Substitutions in a minibinder against a DUF6978 family protein

The target is a DUF6978 family protein from Schleiferilactobacillus harbinensis.

Target sequence: MIFTSLSDRDVAALIQAIKEFLQNPDFAIPILGRYKNEENVEDRLNGAQYILYSYRGRRASKYSIHLRFSETHLHLIRLCINGSRHHNLDGTVVGVNDLHVYKHHEDTGDIESYAYSLDATPFSDIQGLSEALDKFMEYTINH

Starting binder sequence: MTPVERLEEEFNEWFYHFKKAAIAEARKAGASEEQLEALYLSFASIDGAAEMLFNKLDDIEDQ

Every structure here was predicted, and all binding outcomes were inferred from those models rather than measured.

1. The first mutant combined Glu37Arg and Asp59Glu, both in the binder's second helix, and was predicted to bind about as well as the start. Arg37 gave up the glutamate's hydrogen bonds to target Ser5. Glu59 moved its salt bridge from target Arg34 to Lys36 and lost a hydrogen bond to target Tyr55, which binder Asp58 picked up. The starting design remained the running best.

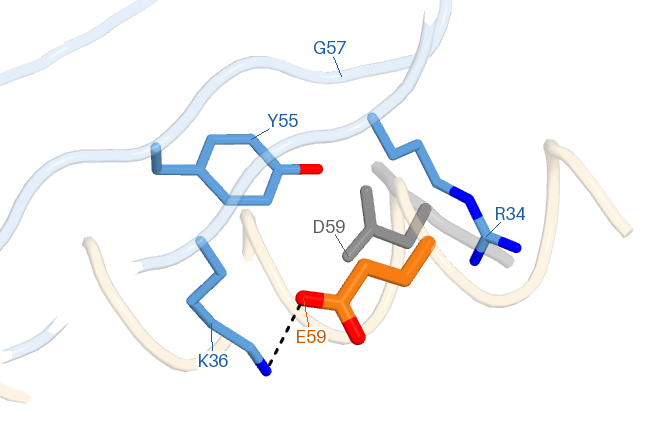
Asp59Glu, with the old side chain in gray, the new one in orange, and target Arg34, Lys36 and Tyr55 in blue. Only one of the repeated predictions is pictured each time, with dashes for its possible hydrogen bonds; a bond that most other predictions lack is treated as absent in the text.

2. Tyr40Gln, also in the second helix, was expected to enhance affinity. The tyrosine had lain against target Gly109, Asp110 and Ile111 while hydrogen bonding to the Thr108 backbone. Glutamine covered the same stretch of strand and bonded to Asp110 and the Ile111 backbone, as binder Arg27 took over at target Thr108. A flexible amide that both donates and accepts hydrogen bonds probably suited this strand better than a rigid ring. This mutant became the running best.

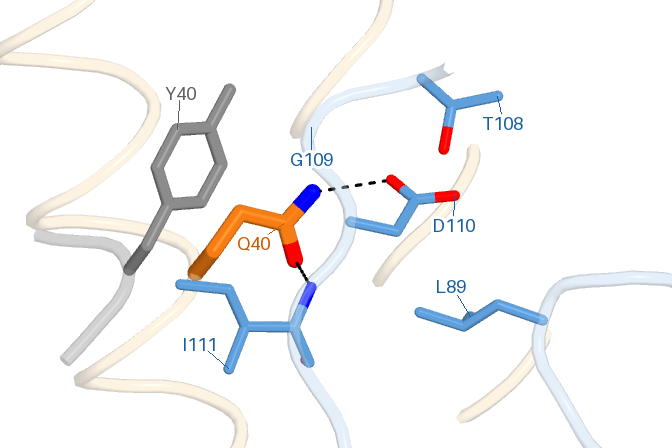
Tyr40Gln beside target Thr108, Gly109, Asp110 and Ile111.

3. Asp62Glu, near the binder's C terminus, left predicted affinity essentially unchanged. The longer acid kept the contacts with target Arg58, added a hydrogen bond to its backbone and reached Gly57, but the extra contact with this loop brought no evident benefit.

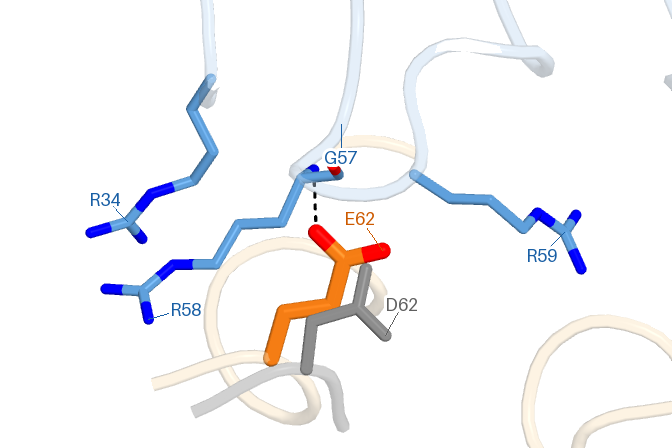
Asp62Glu near target Gly57, Arg58 and Arg59.

4. Glu8Asp, in the first helix, was predicted neither to stabilize nor to destabilize the complex. The shorter side chain still hydrogen bonded to target Ser84 but no longer rested against it, suggesting that a close fit there mattered little.

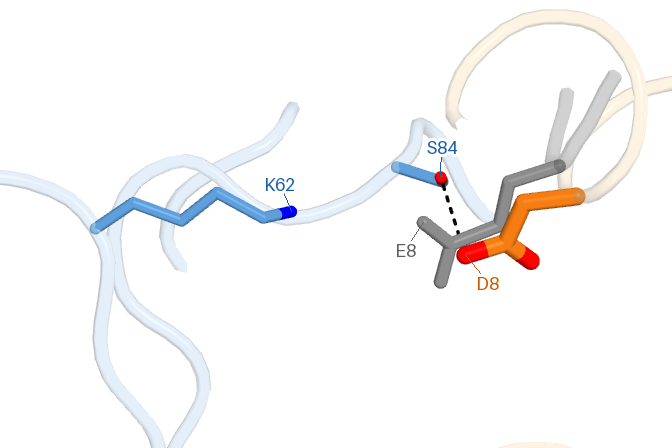
Glu8Asp with target Lys62 and Ser84.

5. Gln63Trp, at the binder's last residue, gave a comparable predicted binder. Glutamine had only grazed target Arg58, and tryptophan found no lasting partner. A large ring on a loose chain end presumably had little chance of being buried.

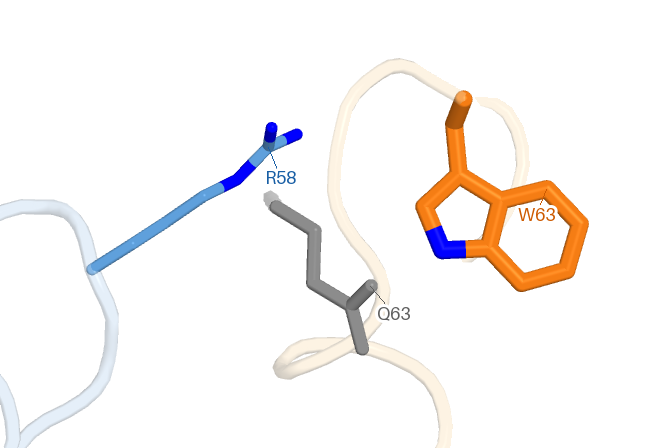
Gln63Trp near target Arg58, with the old binder superimposed on the new pose.

6. The Gln40Arg mutant was predicted to bind about as well as the running best. Arginine formed a salt bridge with target Asp110 and bonded to the backbone of Thr108 and Gly109 instead of Ile111, while binder Arg27 lost its own bond to Thr108. One long polar side chain apparently stood in for another, and Gln40 was retained.

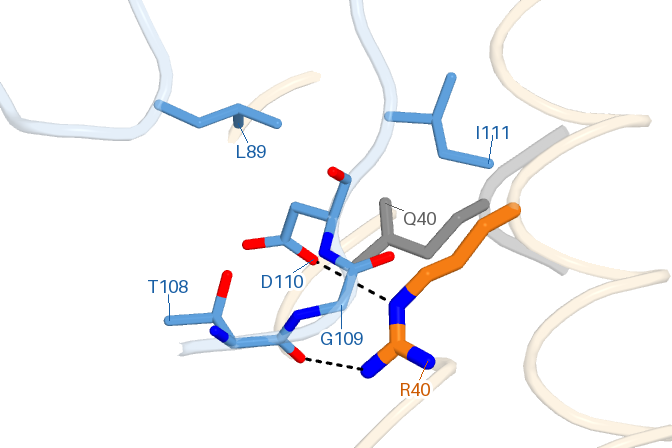
Gln40Arg alongside target Thr108, Gly109, Asp110 and Ile111.

7. Gln40Val was a poorer predicted binder. Valine still touched target Asp110 and Ile111, but both of the glutamine's hydrogen bonds and the contact with Gly109 were gone. Taken with the arginine and tyrosine results, this suggested that the position needed a polar tip on a flexible arm.

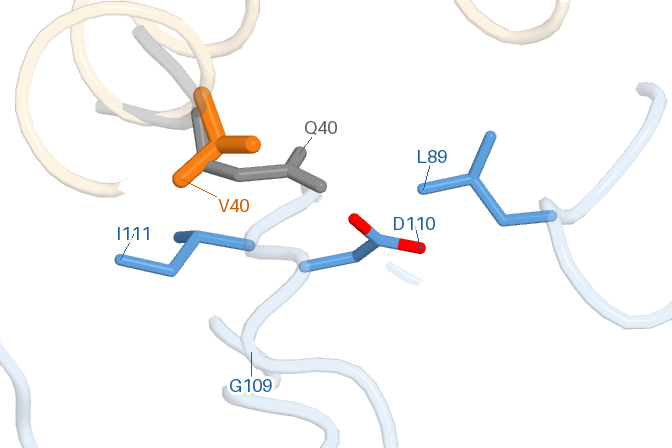
Gln40Val facing target Gly109, Asp110 and Ile111.

8. Glu37Trp was expected to reduce affinity. The indole spread over target Thr4, Ser5, His104 and Ile111, replacing the hydrogen bonds to Ser5 with one to the Thr4 backbone. Meanwhile binder Tyr16, Lys19 and Lys20 lost contacts with target Asn88 and Leu89, so accommodating the ring may have unsettled the first helix.

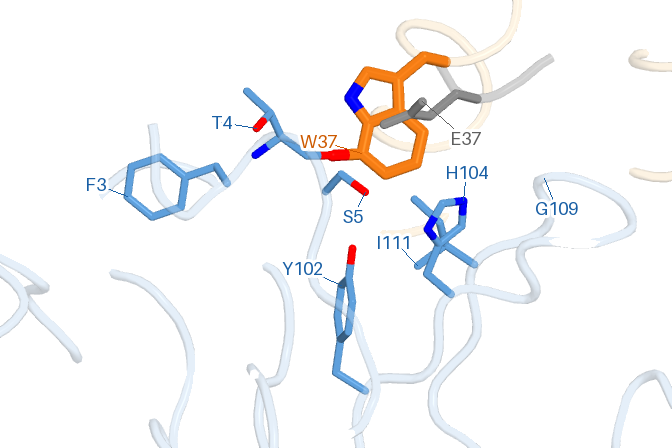
Glu37Trp among target Thr4, Ser5, His104 and Ile111.

9. Lys19Phe, in the first helix, was predicted to destabilize the complex. Phenylalanine leaned on target Leu89 as lysine had, gaining no new partner, and neighboring binder Lys20 lost its hydrogen bond to the Leu89 backbone. The aliphatic stem of lysine may already have supplied all the nonpolar contact that this spot could use.

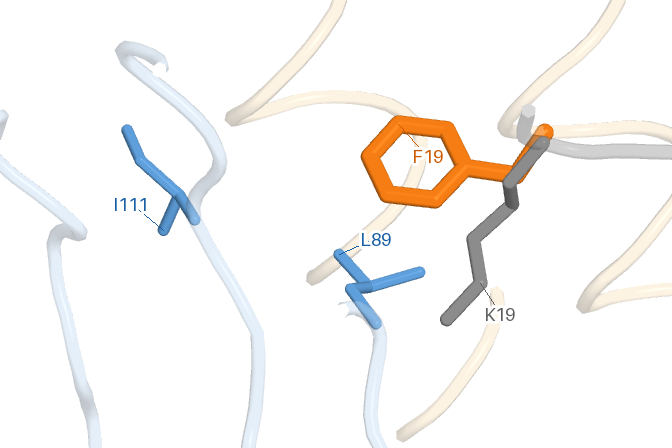
Lys19Phe with target Leu89 and Ile111.

10. Tyr16Val made no appreciable difference to predicted binding. From the binder's first helix, valine still reached target His87 and Leu89, though no longer Asn88. A small hydrophobic group seemed sufficient, but the running best kept its tyrosine.

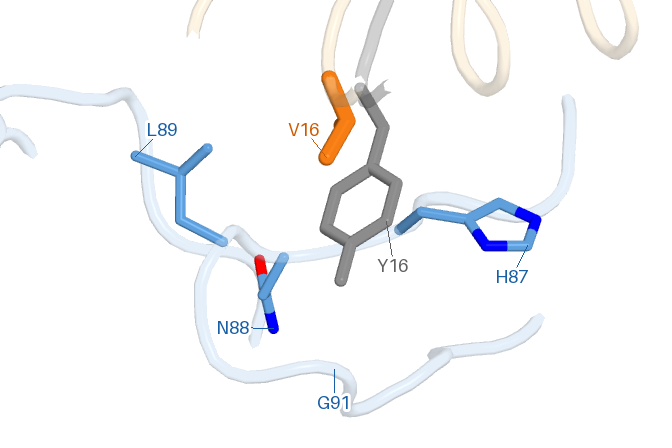
Tyr16Val opposite target His87, Asn88 and Leu89.

11. With Glu9His, expected affinity stayed about the same. The glutamate had touched target Ser84 and formed a salt bridge with Arg85, whereas histidine only skimmed both. That ion pair was probably worth little, as is common where water competes for the charges.

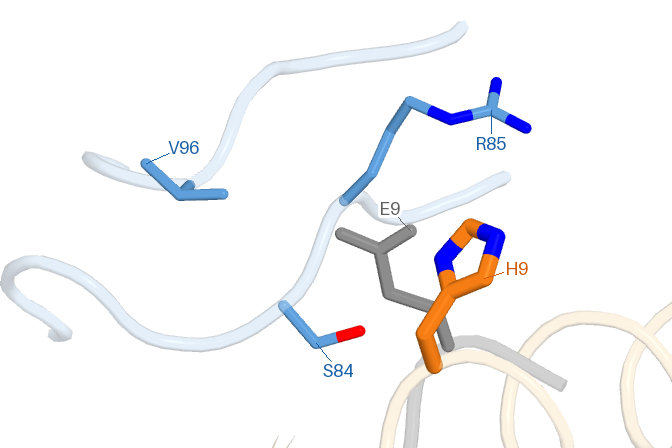
Glu9His near target Ser84 and Arg85.

12. Asp59Tyr had little effect on the predicted stability of the complex. The hydrogen bond to target Tyr55 gave way to contact with Arg34. Elsewhere binder Glu5 replaced Asp58 as the salt-bridge partner of target Lys62, and the gains and losses may have roughly cancelled.

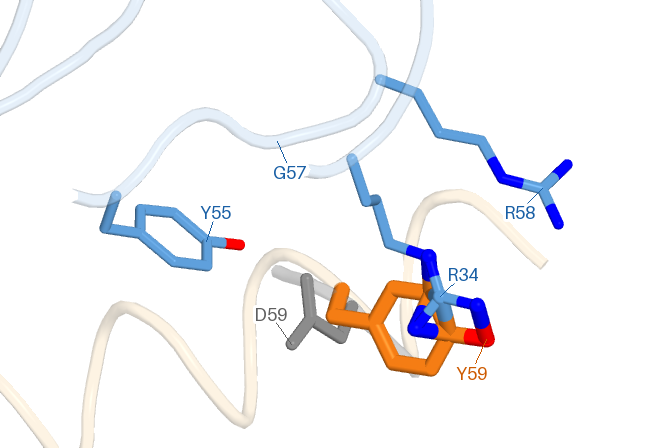
Asp59Tyr with target Arg34 and Tyr55.

13. Lys19Met was predicted to bind worse. Methionine preserved the contact with target Leu89, but binder Lys20 drew away from that leucine, and binder Glu37 and Gln40 lost hydrogen bonds to the target backbone. Both nonpolar replacements had now fared poorly, hinting that the lysine's charge helped, although its own contacts did not show how.

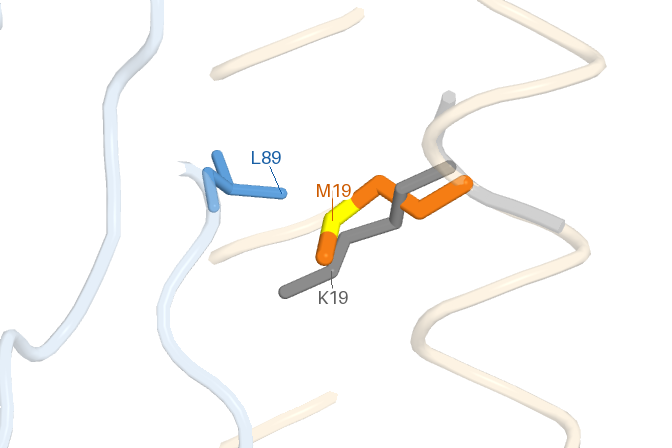
Lys19Met next to target Leu89.

14. Glu37Arg, this time alone, was neutral for predicted affinity. The hydrogen bonds to target Ser5 again disappeared, leaving only glancing contact with Ser5 and Ile111. Since those bonds seemed dispensable, the earlier penalty for tryptophan more likely came from its bulky ring.

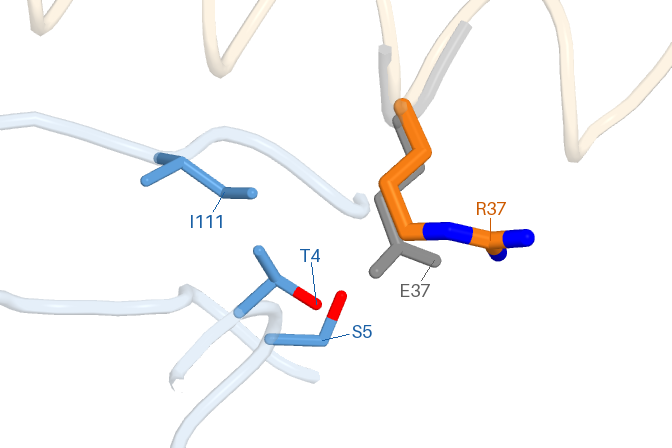
Glu37Arg near target Thr4, Ser5 and Ile111.

15. Glu8Met gave a predicted binder on a par with the running best. Methionine lost the hydrogen bond to target Ser84 and hardly met that residue at all, so even the bond that aspartate had preserved appeared unnecessary.

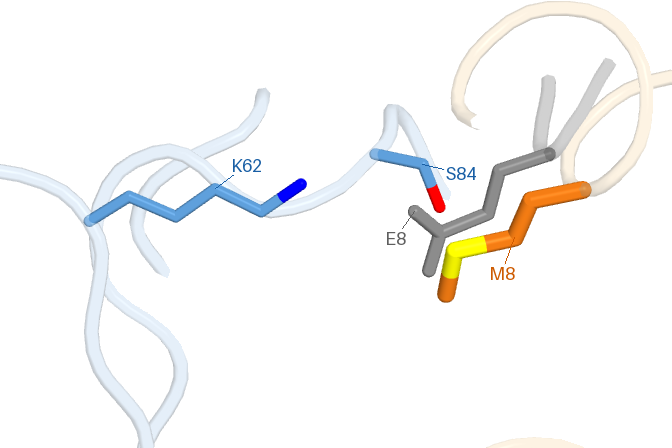
Glu8Met with target Lys62 and Ser84.

16. Ser45Leu, in the middle of the second helix, was predicted to stabilize the complex greatly. Serine had made only marginal contact with target Thr72 and Leu74, whereas leucine settled against Leu74. Burying nonpolar surface on this loop was the likely reason, perhaps helped by leucine's stronger preference for a helix. The gain came despite binder Gln40 losing its bond to the target Ile111 backbone, and the mutant became the running best.

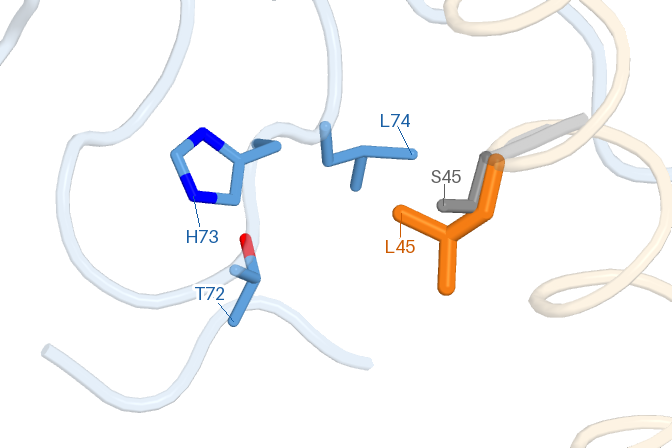
Ser45Leu beside target Thr72, His73 and Leu74.

17. Gln40Tyr and Asn55Trp together were expected to reduce affinity sharply. Tyr40 hydrogen bonded to target Asp110 and the Thr108 backbone. Farther along the second helix, Trp55 lost the asparagine's hydrogen bond to target Tyr53 and extended over Lys62, Tyr63 and Ser64, while binder Glu51 lost its bond to that serine. The indole may have crowded a polar patch, but tyrosine had already proved less favorable than glutamine at position 40, so the drop could not be assigned to either substitution alone.

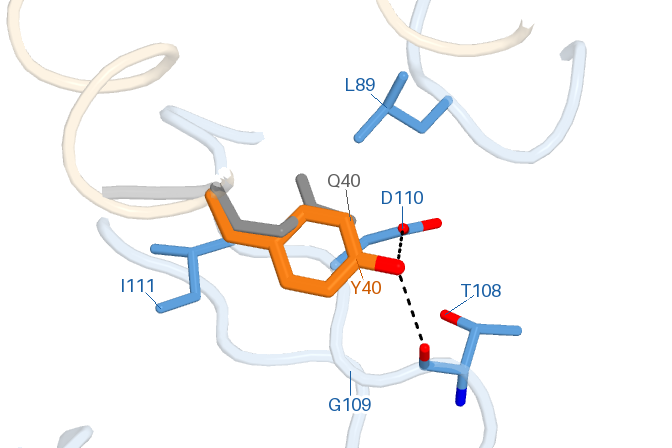
Gln40Tyr alongside target Thr108, Gly109, Asp110 and Ile111.

18. Ala44Val, next to binder Leu45, yielded a better predicted binder. Alanine had scarcely reached target Leu74 and Ile111, while valine made firm contact with both and with Glu112. Its added methyl groups probably filled a gap between the two hydrophobic side chains, extending the patch occupied by Leu45. The substitution was carried into the running best.

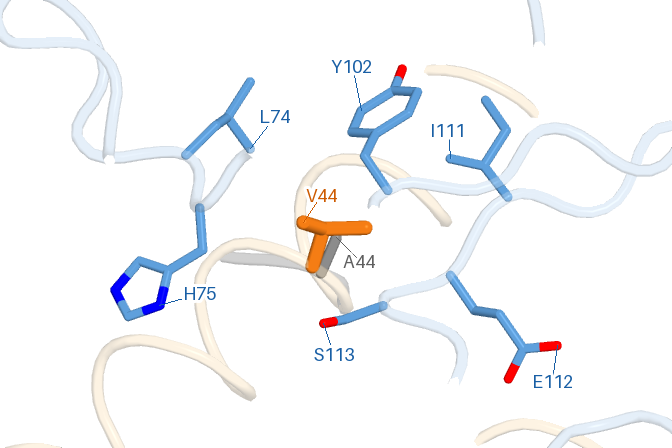
Ala44Val among target Leu74, Ile111 and Glu112.

19. The mutant pairing Glu8Gln with Asp58Tyr was predicted to bind better, and both substitutions were kept. Gln8 stayed against target Ser84 without the hydrogen bond. Late in the second helix, Tyr58 exchanged a salt bridge to target Lys62 for close contact with Arg59 and Lys62, whose long side chains can lie along an aromatic ring. Binder Glu61 also gained a salt bridge to target Arg59. Other changes at position 8 had been neutral, but neither of these substitutions was tried alone, so the gain belonged to the pair.

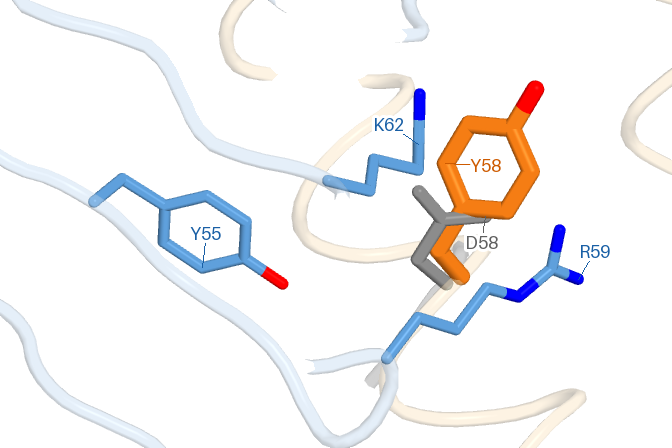
Asp58Tyr with target Tyr55, Arg59 and Lys62.

That mutant was the best overall. It carried Glu8Gln, Tyr40Gln, Ala44Val, Ser45Leu and Asp58Tyr, had a confidently modelled interface, and was predicted to bind far better than the start.

Final binder sequence: MTPVERLQEEFNEWFYHFKKAAIAEARKAGASEEQLEALQLSFVLIDGAAEMLFNKLYDIEDQ

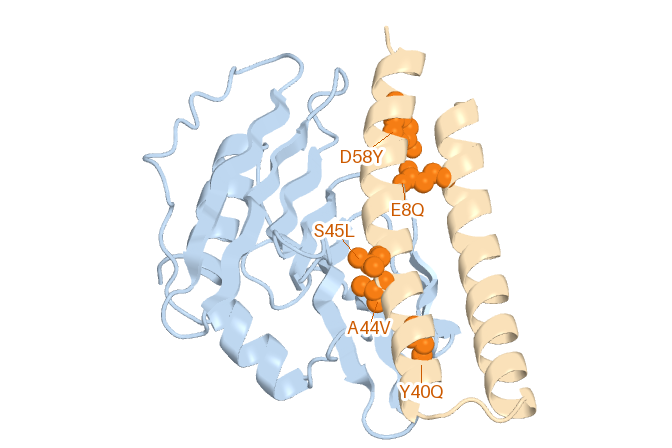
The whole final complex, with the target in pale blue, the binder in pale orange, and side chains that differ from the start as orange spheres.

Above all, the predictions favored aliphatic side chains facing target Leu74 and Ile111, with leucine at binder position 45 and valine at 44. Nearby, position 40 did best with a long, flexible polar residue, glutamine or arginine, able to bond to target Asp110 and the adjacent backbone. Lysine was preferred at binder position 19, beside target Leu89, and Tyr58, against target Arg59 and Lys62, was favored in combination with Gln8. Binder positions 8, 9, 16, 59, 62 and 63 tolerated the single substitutions tried without gaining from them. The models argued against valine or tyrosine at 40, nonpolar replacements at 19, and tryptophan at 37 and possibly at 55, where the ring touched more of the target in designs predicted to bind worse.